# Design review: a minibinder for flagellar protein FliL

A tryptophan marked the site on FliL, a flagellar protein from Gammaproteobacteria. It lay in a strand that paired, backbone to backbone, with the first strand of a 66-residue minibinder. The binder's helix rested against the target's sheet, while its own sheet faced a target helix. All structures and outcomes here were computed, and none was measured in an experiment.

Target sequence: MKIPFILLLALLSTTSVKAADYAYFGFEPSIVTNYVAVKKKMGYVRLTVELMIEDSSNYDVVEHHSPLLRDAIIDIIGQQPEAKVRSINGRHEIQRLCEERVKQLLEQETGKPLIKKLLFTQWLDN

Starting binder: DEDEEILELLRKIAKDIAKFLARQGITALAIIKPDSVRIEIPLPDGYILIVEYKNGNITFRKVKIN

Folding the sequences together gives this model.
């Protein structure tokens, strides 16, 4: 039962892929943020971040600026309270903050935001 | 073990679902823990749908967007 449903979803995804040729830039290695928890126990969050680039010809430009963008994402997450990082609404707000900042920085450097969305495709929480 | 293999498969599927939803204008988050996989999907009705696999079970719940 479950296997046929998953296969059907995969087939539908492949048939709908022909609209725009989005490119995805992934930050490598994953972004790691450490937190000092209550009573000084250490924890960390590892994030897989991908930028959805609407015009694939801009991939190399986005990649060229990736150290700037990576540092900005780390800075935003590192300034957030631990409670916000661990909450459902807080994580979605952090995504919006990171996306807005990346678009702003790309616009400052190139004259255009270049990306459509910033995605947290894996949020590993210890 | 079988649960670990299922988790690895679900992690890959969650990433693909997040990318698919992004093409539709929906920004979902894939939350990975050692023993669970969760997708958090903002819905137009002002809620976030939480779909989670843990301990062989799939659960659904909604959380209001603040």
């Amino acid at each position: 039962m479950k296997i046929p449903f998953i296969l059907l979803l995969a087939l539908l995804s492949t048939t709908s892929v022909k609209a725009a040729d989005y490119a995805y830039f992934g930050f490598e290695p994953s972004i790691v943020t450490n937190y000092v928890a209550v009573k000084k126990k250490m924890g960390y969050v590892r994030l897989t971040v991908e930028l959805m680039i609407e015009d694939s010809s801009n991939y190399d430009v986005v990649e060229h600026h990736s150290p700037l963008l990576r540092d900005a994402i780390i800075d935003i997450i590192g300034q957030q309270p631990e409670a916000k990082v661990r909450s459902i609404n807080g994580r979605h707000e952090i995504q919006r903050l990171c996306e807005e900042r990346v678009k702003q920085l790309l616009e400052q450097e190139t004259g255009k935001p270049l990306i459509k969305k910033l995605l947290f495709t894996q949020w590993l929480d210890n | 073990d079988e649960d670990e293999e299922i988790l690895e498969l679900l992690r890959k599927i969650a990433k693909d679902i997040a990318k698919f939803l992004a093409r539709q204008g929906i920004t979902a988050l894939a939350i990975i823990k050692p023993d669970s996989v969760r997708i958090e999907i903002p819905l137009p009705d002002g809620y976030i749908l939480i779909v989670e696999y843990k301990n062989g079970n799939i659960t659904f719940r909604k959380v209001k967007i603040n």

Mutations were made in the binder only. Each variant was built from, and compared with, the reference: the leading design at that point, initially the starting binder.

## 1. I65→D

I65→D left computed binding essentially unchanged, and the reference stayed. This loop residue near the binder's C-terminus had only grazed target N89, and aspartate merely brushed N89 and R96. Elsewhere, binder K19 and G25 gained backbone hydrogen bonds and V63 reached target I88, with no net benefit.

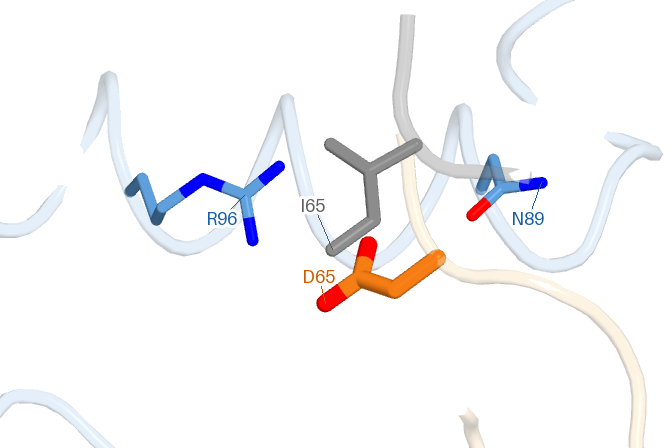
I65→D is shown near target N89 and R96, with the old side chain gray, the new one orange and target residues blue. Here and below, any dashes link polar atoms that lie close in one sampled model; the text counts only contacts that most of the models share.

## 2. A22→F/I65→Q

A22→F/I65→Q was predicted to bind far more weakly and was dropped. The variant could not be placed reliably on the target. Alanine 22, in the binder's helix, had fitted against target M52 and L119, where a phenyl ring may have lacked room. Position 65 had tolerated aspartate, which made crowding at 22 plausible but unproven.

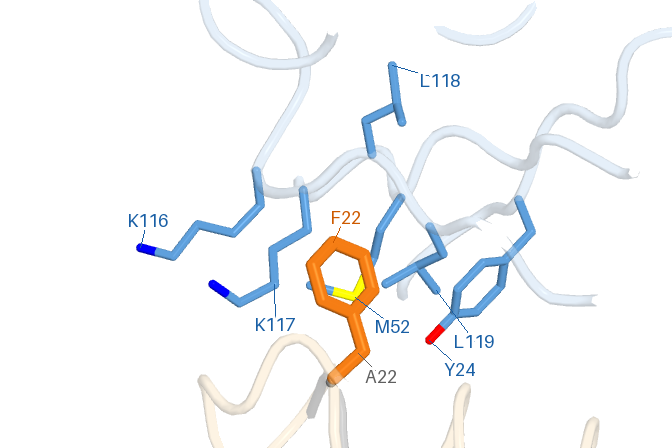
A22→F is laid onto the earlier design's pose, near target Y24, M52, K117 and L119.

## 3. K19→R/I32→V

With K19→R/I32→V, the modelled interaction got stronger, and this variant became the reference. In the helix, arginine kept lysine's contact with target Y24 and its salt bridge to E50. In the first strand, valine retained the backbone pairing with target W123 and the contact with Q122, but no longer reached L124. Arginine's flat, charged head may have suited a site combining an aromatic ring and an acid, although neither mutation was tested alone.

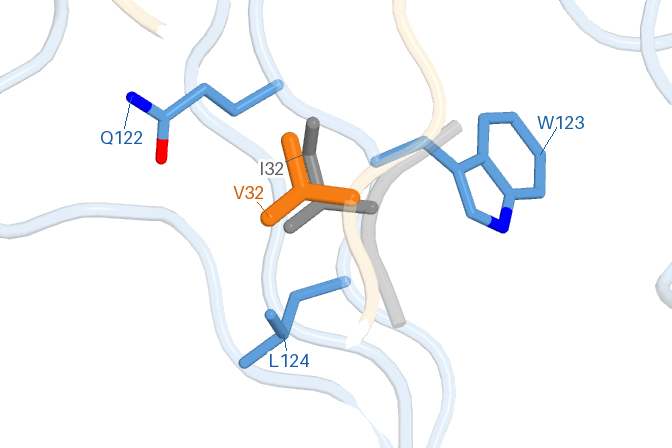
I32→V is shown beside target Q122, W123 and L124.

## 4. R19→K/I48→K

R19→K/I48→K was expected to reduce affinity sharply and was set aside. No dependable binding arrangement emerged. I48, in the binder's third strand, had rested against target I88 and H92, and lysine would have brought a charge into that largely nonpolar contact. Since the starting design had docked with K19, suspicion fell on K48, though its effect was not isolated.

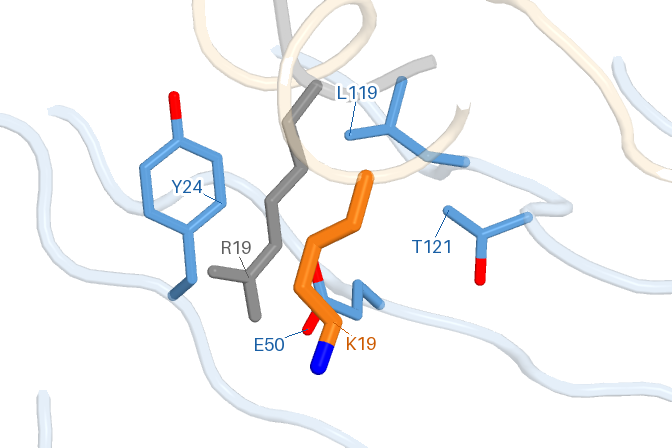
R19→K is shown with target Y24, E50, L119 and T121.

## 5. I17→V/F20→L

I17→V/F20→L made no appreciable difference to predicted affinity, so the reference was retained. Both helix residues had touched L12 in the target's hydrophobic N-terminal stretch, and F20 had also met target T15. The smaller replacements made no persistent contact, suggesting that this stretch contributed little.

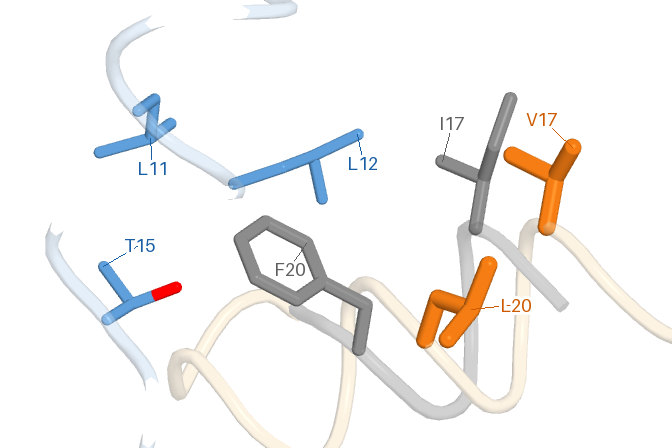
I17→V and F20→L are shown near target L11, L12 and T15.

## 6. I48→M

Computed binding went down with I48→M, which was not kept. Methionine still lay against target I88 and H92, but binder K64 lost its backbone hydrogen bond to target N89, and binder F20 left target T15. Hydrophobicity alone was apparently insufficient: a flexible, unbranched chain may have supported this patch less well than isoleucine.

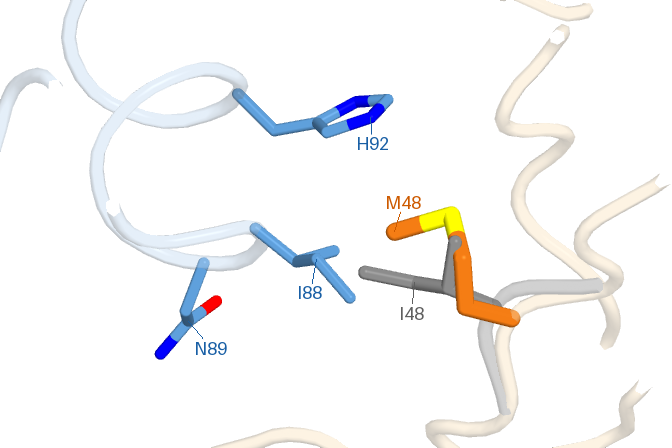
I48→M is shown against target I88, N89 and H92.

## 7. K15→E/A30→E

K15→E/A30→E was computed to be unfavorable, leaving the reference in place. Glutamate at helix position 15 still touched target T121 but forfeited the salt bridge to E50. In the first strand, E30 preserved alanine's backbone bonds to target F120 and W123 and its contact with T121. Added negative charge near target E50 offered a likely explanation, though the cost could not be divided between the mutations.

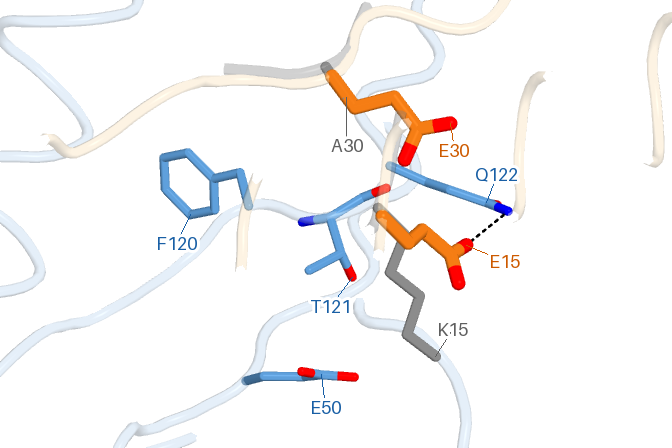
K15→E and A30→E are shown with target E50, F120, T121 and Q122.

## 8. N57→Q

N57→Q was neutral for modelled binding and was not adopted. Neither amide at this position in the fourth strand made lasting contact with FliL, so the extra methylene presumably had nothing to engage.

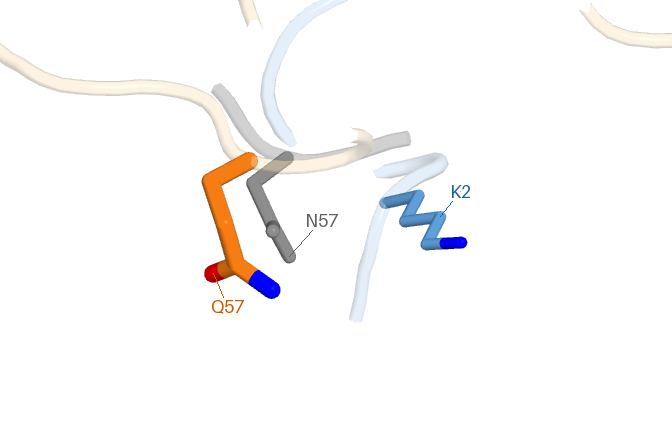
N57→Q is shown with target K2.

## 9. R19→N/K64→Q

For R19→N/K64→Q, computed binding fell steeply, and the variant was discarded. Its position on the target was too uncertain to read contacts from. Asparagine, short and neutral, could not have reproduced R19's salt bridge to target E50. K64 had bonded to target N89 through the backbone, which glutamine could in principle also do. That pointed toward position 19 without establishing it as the cause.

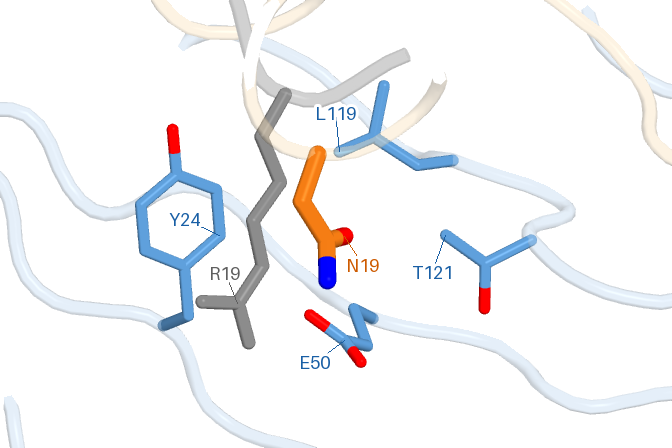
R19→N is shown with target Y24, E50, L119 and T121.

## 10. L29→T/N66→Y

L29→T/N66→Y weakened the modelled interaction and was not carried forward. Leucine in the first strand had nestled among target R91, H92, Q95 and F120, whereas threonine reached only F120. Binder E40 also lost its hydrogen bond to target H92. At the C-terminus, tyrosine maintained asparagine's contacts with target N89. An underfilled pocket at 29 was therefore the likelier explanation, though the pair was never separated.

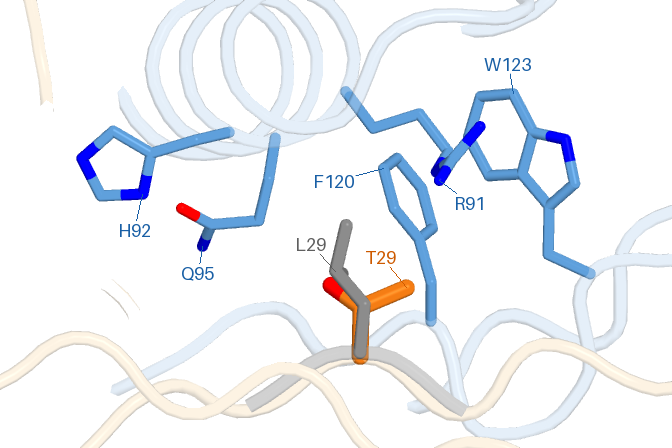
L29→T is shown among target R91, H92, Q95, F120 and W123.

## 11. I48→V

I48→V was predicted to bind more weakly, and isoleucine stayed. Valine touched target I88 but fell short of H92. Binder E40 lost its hydrogen bond to H92, and K64 and N66 lost their backbone bonds to target N89, although I65 now leaned on that residue. Together with the methionine result, this suggested that position 48 needed both isoleucine's reach and its branched shape.

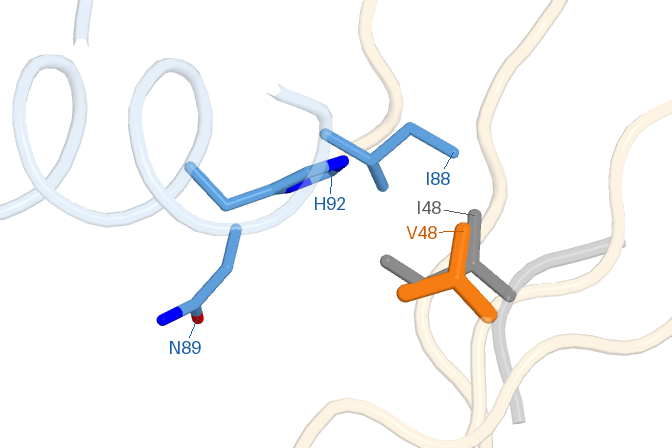
I48→V is shown beside target I88, N89 and H92.

## 12. A22→L/T27→M

A22→L/T27→M was computed to be strongly unfavorable and went no further. Modelling produced no trustworthy complex. Leucine added bulk where A22 had met target M52 and L119. Methionine removed the hydroxyl of loop residue T27, which had touched target Q95 and hydrogen-bonded to K117. The result echoed the earlier enlargement at 22, but either mutation could have been responsible.

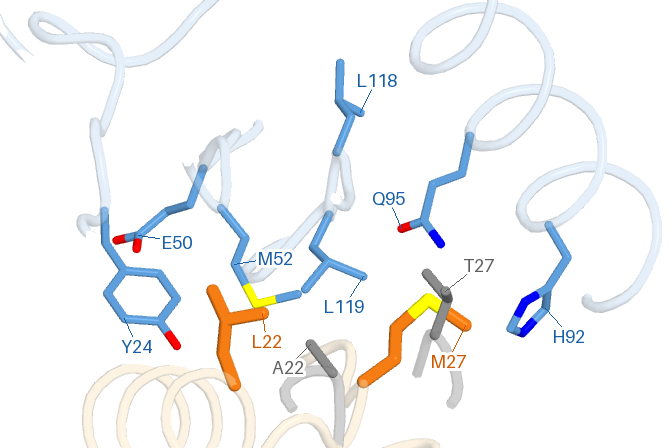
A22→L and T27→M are shown with target Y24, M52, H92, Q95 and L119.

## 13. A18→V/R23→E

A18→V/R23→E was expected to enhance affinity and became the new reference. Both mutations lay in the helix. Alanine had scarcely reached target L119, while valine settled against it. Glutamate kept the contact with target Y22 and added a hydrogen bond to Y24, although binder F20 lost touch with target T15. Better nonpolar filling and a new hydrogen-bond acceptor could each have helped.

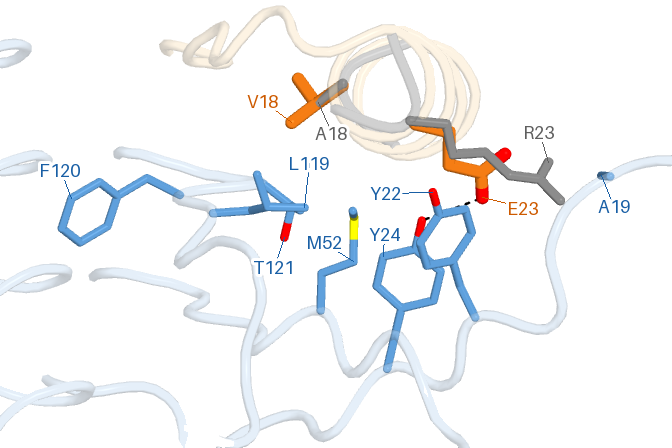
A18→V and R23→E are shown with target Y22, Y24, M52, L119 and T121.

## 14. I31→V

Computed binding went up with I31→V, which was added to the reference. This first-strand residue stayed against target R91 but gave up its contact with W123. Meanwhile, target H92 gained packing from binder E40 and lost it from L29. These shifts did not clearly explain the gain, though the smaller side chain may have let the surfaces settle together more comfortably.

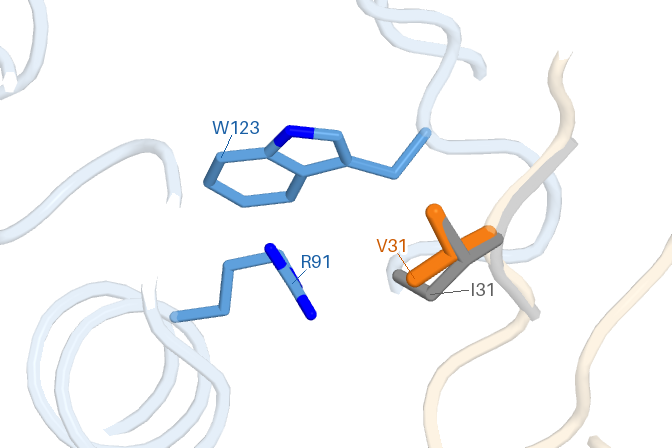
I31→V is shown next to target R91 and W123.

## 15. E40→Y

E40→Y made the modelled interaction much weaker and was rejected. From the second strand, glutamate had formed a salt bridge with target R91 and a hydrogen bond with H92, while also touching I88. Tyrosine kept only the I88 contact. Binder P42 lost target H92 and L29 lost W123, and new contacts from binder A22, L29 and K33 did not compensate. This basic patch of the target helix appeared to need a carboxylate partner.

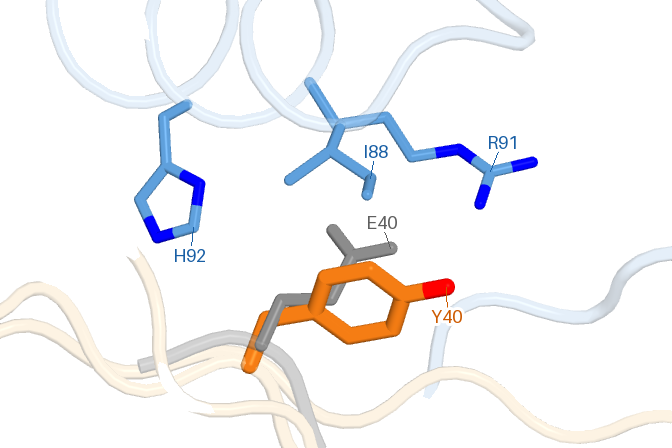
E40→Y is shown facing target I88, R91 and H92.

## 16. K15→R/K64→P

K15→R/K64→P left predicted affinity about level, and the reference stood. By this stage K15 touched target T121 without bridging to E50, and arginine did the same. Proline preserved the backbone hydrogen bond to target N89, suggesting that the lysine side chain at 64 was dispensable. Binder V63 also gained contact with target I88.

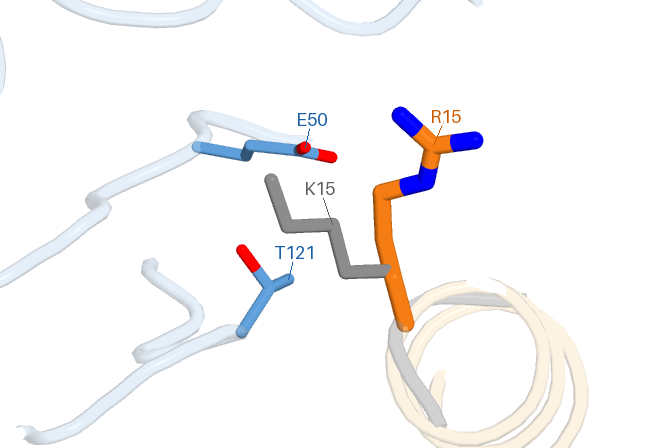
K15→R is shown near target E50 and T121, with the old binder laid onto the new pose.

## What FliL wants from a binder

The best design was variant 14, which carried A18→V/K19→R/R23→E/I31→V/I32→V. It was predicted to bind far more tightly than the starting binder, with a confidently modelled interface.

Final binder: DEDEEILELLRKIAKDIVRFLAEQGITALAVVKPDSVRIEIPLPDGYILIVEYKNGNITFRKVKIN

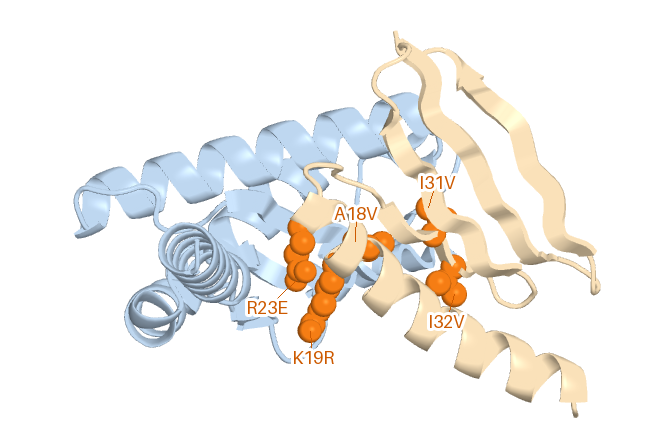
The final complex is shown with the target pale blue, the binder pale orange and the side chains that differ from the start as orange spheres.

The predictions favored a binder strand whose backbone, at positions 30 and 32, paired with target F120 and W123. Along it, they preferred leucine at 29 and compact valines at 31 and 32. Against the target helix, they favored glutamate at 40 for R91 and H92, and isoleucine at 48 for I88 and H92. These two positions had the clearest support from single mutations.

On the binder's helix, the favored combination was valine at 18 against target L119, arginine at 19 for E50 and Y24, a small alanine at 22, and glutamate at 23 for Y24. All of these preferences came from paired mutations and were less certain. Binder positions 17, 20, 57, 64 and 65 tolerated some change with little predicted effect.

The models argued against tyrosine at 40 and against methionine or valine at 48. More tentatively, they warned against bulk at 22, charge at 48, a short neutral residue at 19, a small polar one at 29, and acids at 15 and 30 together.